Changing a minibinder against a Sphingomonas DUF6916 protein

The target is a DUF6916 family protein from Sphingomonas, or possibly one domain of it: MSVAGLVREDFAVHVGSVFTLLGEEGTTMPLTLVEAEPARGGGFAGRAPFALLFRSTVQQVVPQGLYQLEHPVMGLLDIGFVPVARTAAGVEYEAVFN

The starting minibinder is: STISLEELMKLTVELYLKHKGSIKKAYDELPEVTKNIDLSGLKPPTEEEMVAVFKEYGLSPKQQEDAAYVINTFLNIEEKKNRQQNQ

Predicted structure:
């Protein structure tokens, strides 16, 4: 499913759930969706901009890029994100939708 | 060498169509084809600028949403790389 037409509310109902990052050679990393908040910006085609915050307990930082995430309800999504914080508890990533 | 914003958007649309509507494949090829191009002067496009390019290619509304997502995601991620590298 393409993420380009999704709105903040599509993700907001899944805050607290796990999106699985699908890496190379069958590797995976769980990302918990912790926030889905409005953002500033112009949007496109009437969609209001928003940002998602994901949190992982894995200490190795995934570099910024566009990745395949799998969710049991939303299916397979191509989401671009950037690491924005690293703590002893793990790493946080932000995905911006304009 | 450099690229105009219009040229980058056209390149993105062409990659999207080449990959038969795959956002992931279009995005993955962008860094490779732009690796020798200085992107630091580009500003995010307005919706009007994007639609003008999309109209030239006859994109459907869904294709326009997909292409806009790839363009904006690529430029956002490239902007963050430039800040982190600190010139």
């Amino acid at each position: 499913m393409s993420v380009a037409g999704l709105v903040r509310e599509d993700f907001a109902v899944h805050v607290g759930s796990v999106f699985t990052l699908l890496g190379e050679e069958g590797t995976t990393m769980p990302l918990t969706l912790v926030e889905a908040e409005p953002a500033r910006g112009g949007g496109f085609a009437g969609r209001a901009p928003f940002a998602l915050l994901f949190r992982s307990t894995v200490q190795q930082v995934v570099p910024q890029g566009l990745y395949q995430l799998e969710h049991p309800v939303m299916g397979l999504l191509d989401i671009g994100f950037v690491p924005v914080a690293r703590t002893a508890a793990g790493v946080e990533y932000e995905a911006v939708f304009n | 060498s450099t690229i105009s914003l219009e040229e980058l958007m056209k390149l993105t649309v062409e990659l999207y169509l080449k990959h038969k509507g795959s956002i992931k494949k279009a995005y993955d090829e962008l860094p490779e084809v732009t690796k020798n191009i200085d992107l630091s002067g580009l500003k995010p496009p307005t919706e009007e600028e994007m639609v003008a390019v999309f109209k030239e290619y006859g994109l459907s509304p869904k294709q326009q949403e997909d292409a806009a997502y790839v363009i904006n995601t690529f430029l956002n991620i490239e902007e963050k790389k430039n800040r982190q590298q600190n010139q």

Every structure and effect described here comes from a computer prediction, and none has been measured.

The first trial is F54L+A68S. The binder's Phe54, in helix 3, and Ala68, in helix 4, both rest against the target's loop residue Phe44. Predicted affinity is lower than for the starting design, which remains the baseline. Both new side chains still reach that ring, but binder Val51 loses it. A smaller side chain and a more polar one may together make a poorer pocket.

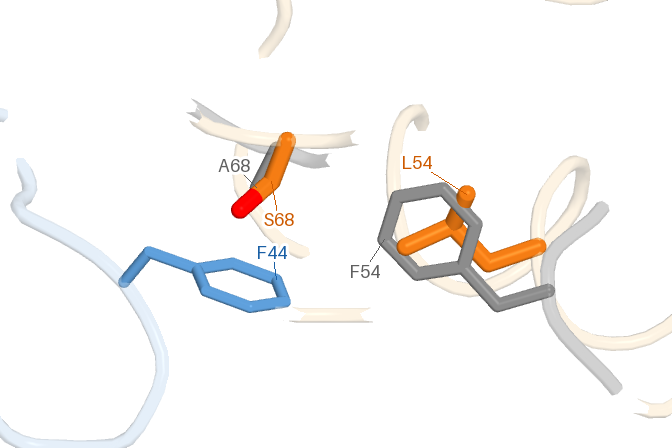
F54L+A68S beside target Phe44, with old side chains in gray, new ones in orange and target residues in blue. These views use one predicted model apiece and draw its polar contacts as dashes; a bond that most other predictions lack is treated as absent in the text.

Q85Y changes a glutamine in the binder's tail that has no steady contact with the target. The predicted affinity exceeds the baseline's, and Q85Y is carried forward. Tyr85 lies against target Val61, Pro83, Val84 and Ala85, although binder Lys81 leaves target Gln64. The broad ring probably helps by covering a nonpolar patch.

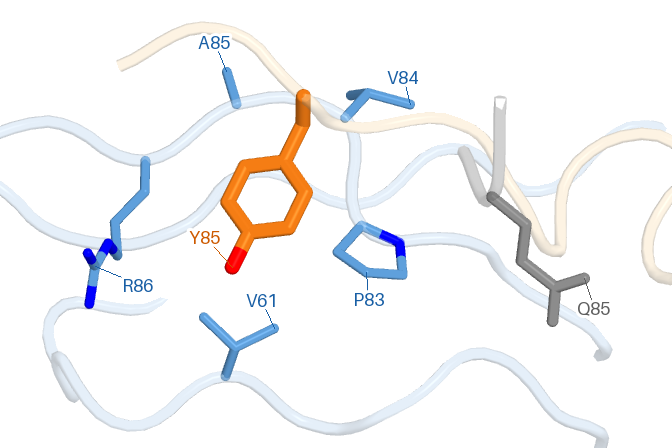
Q85Y with target Val61 and Pro83 through Arg86, the old binder laid onto the new pose.

Q64M+D66L alters helix 4, where binder Gln64 touches target Phe44 and binder Asp66 hydrogen-bonds to target Ser2. The pair yields a looser binder in the prediction and is dropped. Met64 still meets Phe44, but Leu66 trades the hydrogen bond for contact with target Ala4, which binder Tyr69 loses. The missing bond may be the cost, though neither change is tested alone.

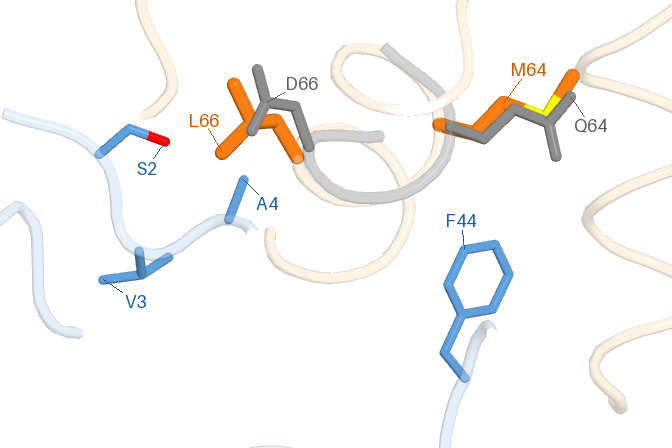
Q64M+D66L with target Ser2, Val3, Ala4 and Phe44.

Y27V replaces a tyrosine in binder helix 2 that leans on Leu66, in a target strand. The variant is predicted to bind far less strongly than the baseline. It has no reliable bound structure, but valine is plausibly too short to cover the leucine.

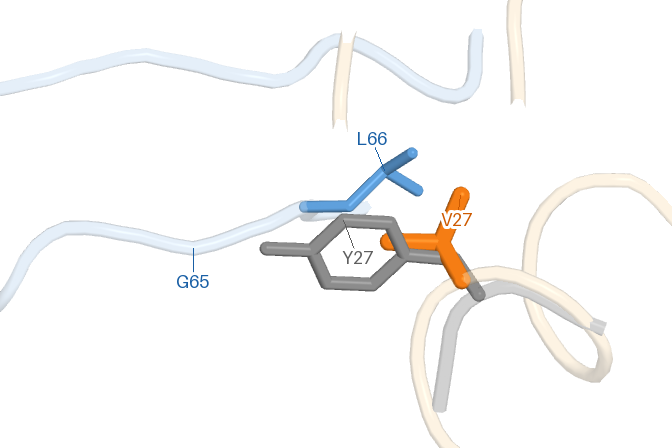
Y27V near target Gly65 and Leu66, the variant laid onto the earlier design's pose.

Next comes K80Y+N86M. Binder Lys80 touches target Val82 and forms a salt bridge with target Glu94, while binder Asn86 shares a backbone hydrogen bond with target Arg86. The modelled complex forms about as readily as before, so the baseline stays. Tyr80 gives up the salt bridge but contacts target Gln64, Val82 and Pro83, hydrogen-bonding to the proline's backbone. Met86 has no lasting contact. Gains and losses may simply cancel.

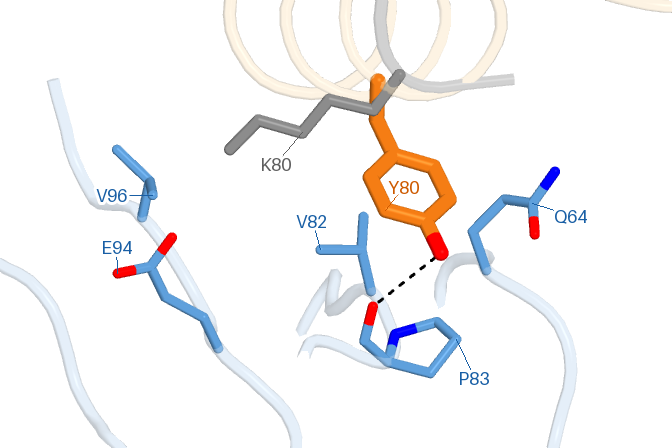
K80Y with target Gln64, Val82, Pro83, Glu94 and Val96.

Y27F+Q87Y removes the hydroxyl from the binder ring on target Leu66 and replaces the terminal glutamine, which only grazes target Arg86 and Thr87. Predicted affinity is lower than the baseline's. Phe27 still covers Leu66, and Tyr87 finds no steady partner. The contacts do not explain the drop.

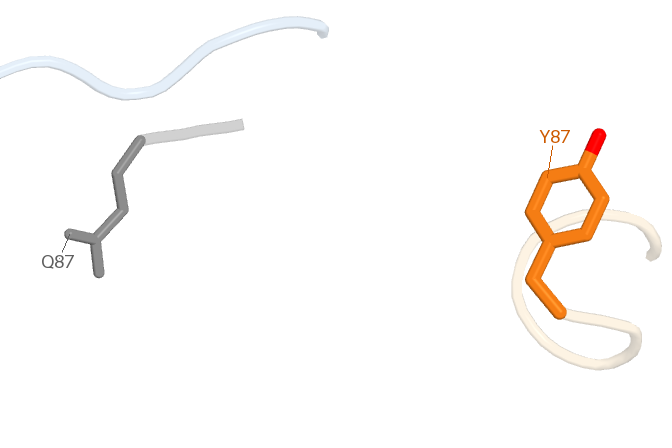
Q87Y, with the old binder laid onto the new pose and no target residue close enough to draw.

K24Y changes a helix 2 lysine that lies against target Leu66 and hydrogen-bonds to its backbone. The predicted affinity trails the baseline's by a wide margin. The model cannot place this variant with confidence. A rigid ring may not fit where a slender, flexible side chain reaches the strand.

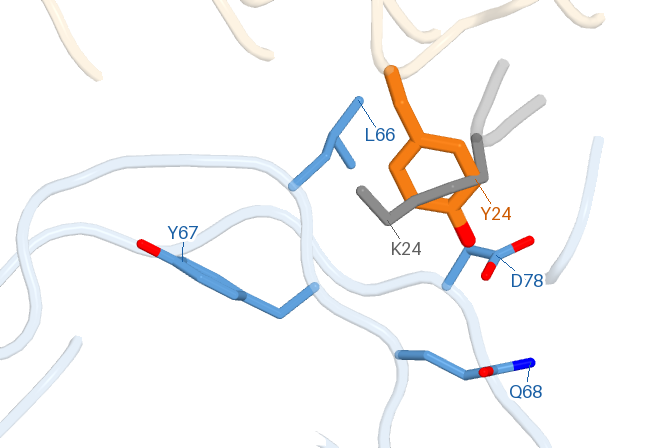
K24Y near target Leu66, Tyr67, Gln68 and Asp78.

E47R reverses a charge in binder helix 3, where Glu47 touches target Phe44 and hydrogen-bonds to the backbone of target Ala45. The change yields a much looser predicted binder. Arg47 still touches Phe44, but bonds to the backbone of target Gly43 and Phe44 instead. Glutamate can accept a hydrogen bond from a backbone NH and arginine's side chain cannot, which may be why the new bonds are no substitute.

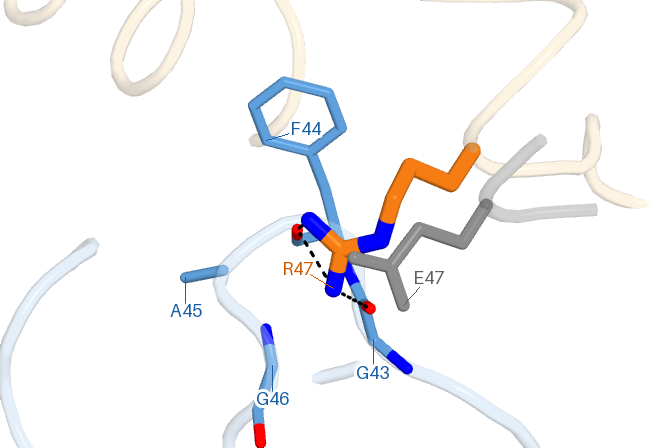
E47R with target Gly43, Phe44, Ala45 and Gly46.

E47P+E65D replaces that same glutamate and shortens binder Glu65, which sits against target Ala4. The variant appears in the prediction to bind less strongly than the baseline. Asp65 keeps its contact, while Pro47 only brushes target Gly43 and Phe44. The lost bond to Ala45 is again a suspect, though the two changes cannot be separated.

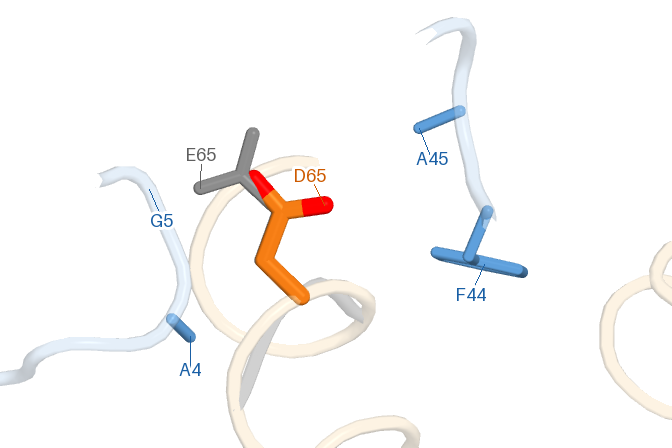
E65D with target Ala4, Gly5, Phe44 and Ala45.

E47F+K80H puts rings in place of the binder's glutamate at the Phe44 loop and its lysine beside target Val82 and Glu94. The modelled complex forms far less readily. Phe47 contacts target Phe44 and Ala45 without a hydrogen bond, and His80 hardly reaches target Gln64. Binder Val51 and Tyr69 also lose target Phe44 and Ala4, respectively, suggesting a wider disturbance.

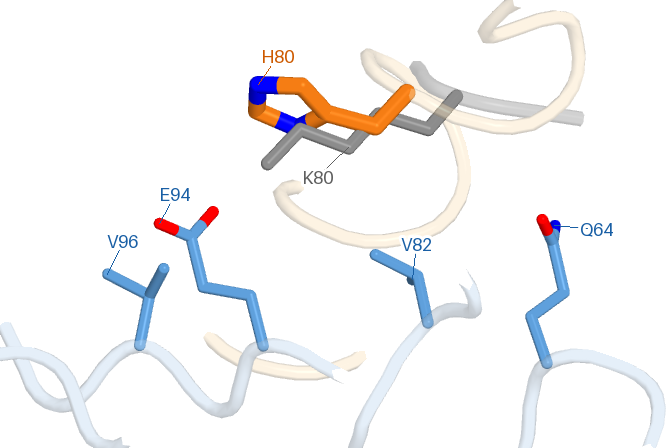
K80H with target Gln64, Val82, Glu94 and Val96.

In V51L+Y69F, the binder's original valine touches target Phe44. Its tyrosine contacts target Val3, Ala4 and Phe97 and hydrogen-bonds to the backbone of target Gly80. Predicted affinity is far below the baseline's, and no dependable binding arrangement emerges. Leucine could crowd Phe44, and phenylalanine lacks the hydroxyl for that bond, so either might be responsible.

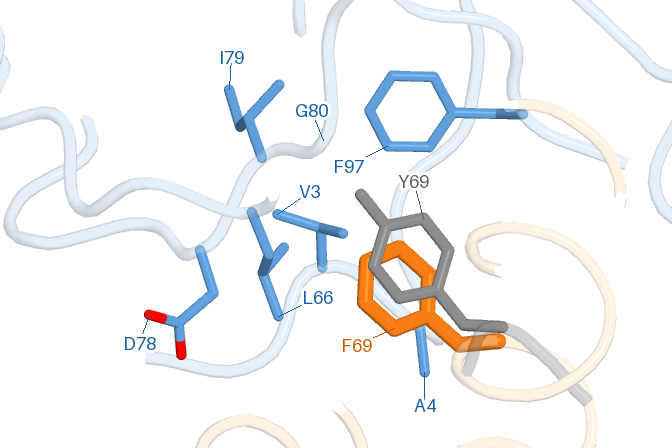
Y69F among target Val3, Ala4, Leu66, Asp78, Ile79, Gly80 and Phe97.

Q64P+A68I changes two helix 4 residues that both touch target Phe44. The predicted affinity falls far short of the baseline's. With the bound structure uncertain, the reasons are guesses: proline can disrupt a helix, and isoleucine may overfill the space an alanine occupies.

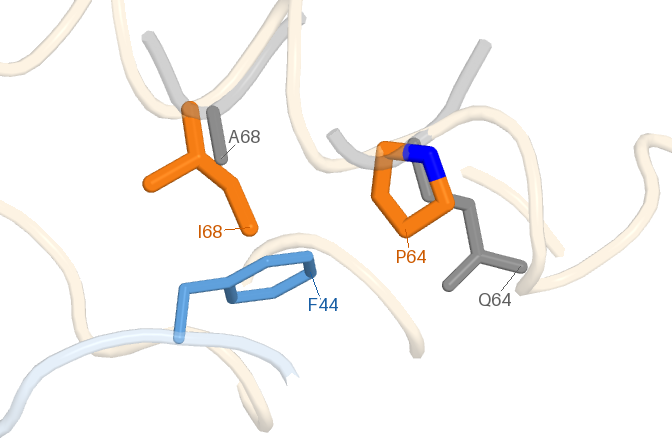
Q64P+A68I near target Phe44, the variant laid onto the earlier design's pose.

E47M swaps the binder glutamate that holds target Phe44 and Ala45 for an uncharged side chain of similar length. It yields a much looser binder in the model. Met47 touches Ala45 but loses both the hydrogen bond and Phe44, and binder Val51 also slips off the ring. This single change suggests that the carboxylate matters, and that length alone is not enough.

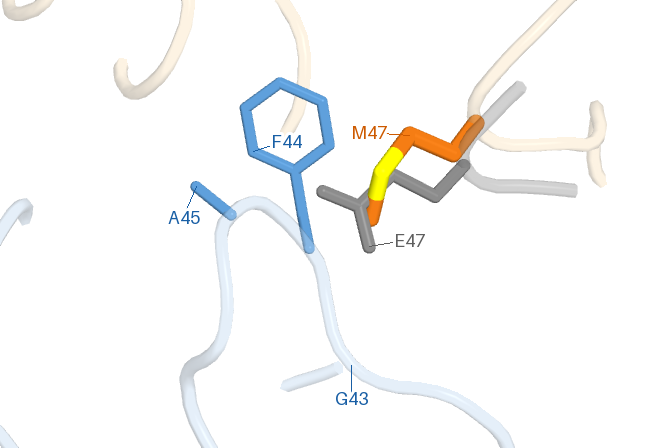
E47M with target Gly43, Phe44 and Ala45.

E47K+K62M changes the same glutamate along with binder Lys62, a helix 4 residue that only skims target Ser2. The variant is expected to bind far less strongly than the baseline, and its placement on the target is unresolved. Like the other replacements at position 47, lysine lacks the carboxylate, a likely cause even though K62M may contribute.

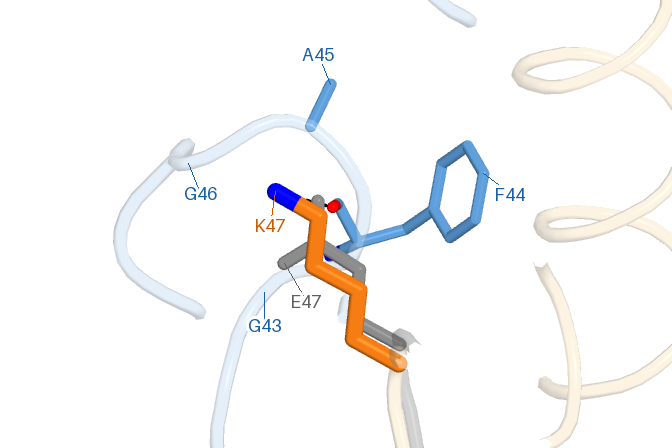
E47K near target Gly43, Phe44, Ala45 and Gly46.

E65L+K80A removes two charges from helix 4. Binder Glu65 touches target Ala4, and binder Lys80 touches target Val82 and pairs with target Glu94. The modelled complex forms more readily, and both changes join Q85Y in the baseline. Leu65 contacts target Phe44 as well as Ala4, while Ala80 keeps Val82. Leucine plausibly suits its nonpolar neighbors, and the salt bridge seems dispensable, but the credit belongs to the pair.

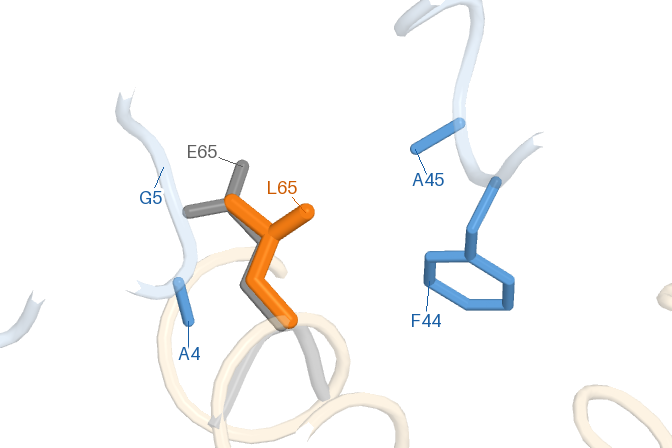
E65L with target Ala4, Gly5, Phe44 and Ala45.

A68L+Q87E enlarges the binder alanine against target Phe44 and adds a charge at the terminal residue, which grazes target Arg86. Predicted affinity is lower than the new baseline's. Glu87 remains marginal. Leu68 touches Phe44, but binder Glu47, Met50 and Val51 all stop packing against it. The larger side chain may be wedging the ring away from helix 3.

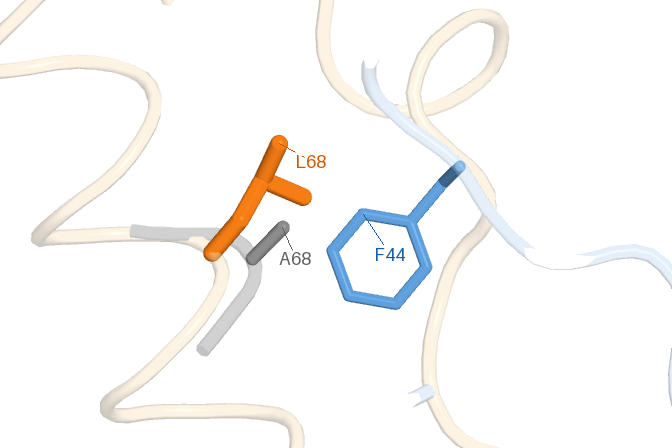
A68L beside target Phe44.

M50P+D66E replaces a helix 3 methionine on target Phe44 and lengthens the binder aspartate that hydrogen-bonds to target Ser2. The predicted affinity trails the baseline's substantially, and the pair is dropped. Glu66 keeps the bond and packs against Ser2. Pro50 still touches Phe44, but binder Val51 and Gln64 no longer do, perhaps because proline distorts the helix.

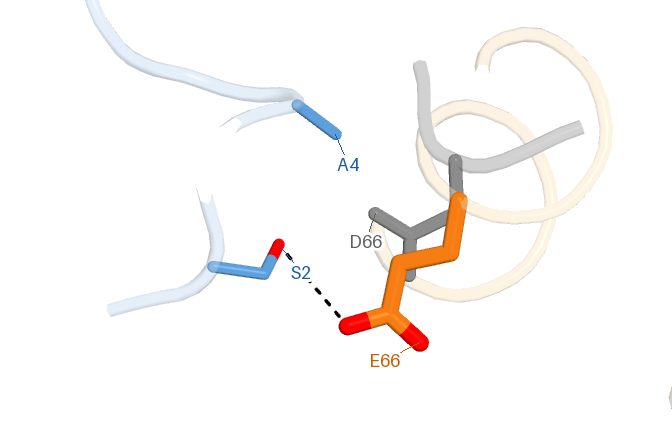
D66E with target Ser2 and Ala4.

P44L+D66E combines the same lengthening beside target Ser2 with a change to a binder loop proline that has no steady target contact. The pair yields a tighter predicted binder and becomes the baseline. Binder Leu44 reaches target Asn98, while Glu66 keeps its hydrogen bond and packs against target Ser2 and Ala4. Either could supply the gain. The result also points to M50P as the likelier problem in the previous trial.

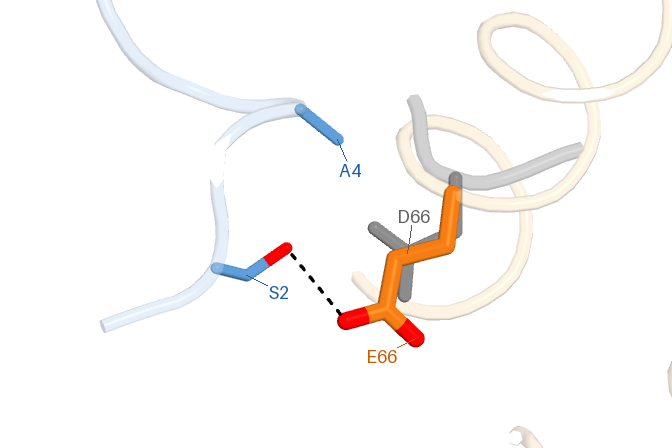
D66E with target Ser2 and Ala4.

The best design carries P44L+E65L+D66E+K80A+Q85Y. It has a confidently modelled interface and is predicted to bind far more strongly than the starting design. Its sequence is: STISLEELMKLTVELYLKHKGSIKKAYDELPEVTKNIDLSGLKLPTEEEMVAVFKEYGLSPKQQLEAAYVINTFLNIEEAKNRQYNQ

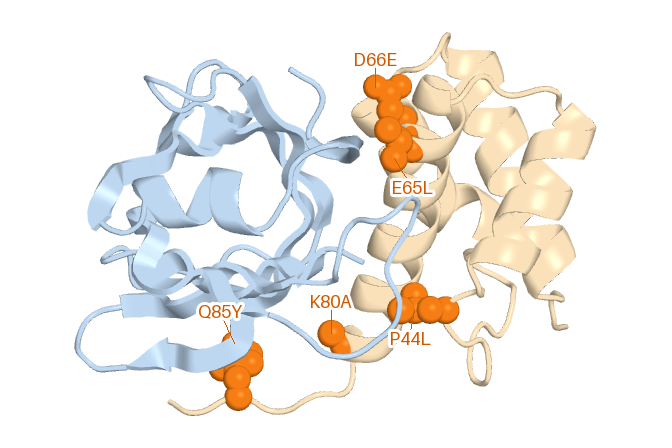
The whole final complex, with the target in pale blue, the binder in pale orange and side chains that differ from the start as orange spheres.

Above all, the predictions favor a close-fitting, mostly nonpolar pocket for target Phe44, built from binder Met50, Val51, Phe54, Gln64, Leu65 and Ala68. Position 68 seems best kept small and nonpolar, although it is only tested in pairs. At the rim, position 47 appears to need glutamate, bonded to the backbone of target Ala45. Every variant replacing it is predicted to bind more weakly.

Elsewhere, the predictions favor keeping binder Lys24 and Tyr27 against target Leu66, and Tyr69 against target Val3, Ala4 and Phe97, with its hydrogen bond to the Gly80 backbone. They also favor an acidic binder residue 66 that can reach target Ser2. The one gain traceable to a single change is binder Tyr85, which ends up along target Val84 through Arg86. Leucine at binder position 44, beside target Asn98, and alanine at 80, beside target Val82, each belong to a favored pair.

The predictions argue against putting proline into helices 3 and 4, crowding the Phe44 pocket, shrinking binder Tyr27 or replacing binder Lys24 with a bulky ring.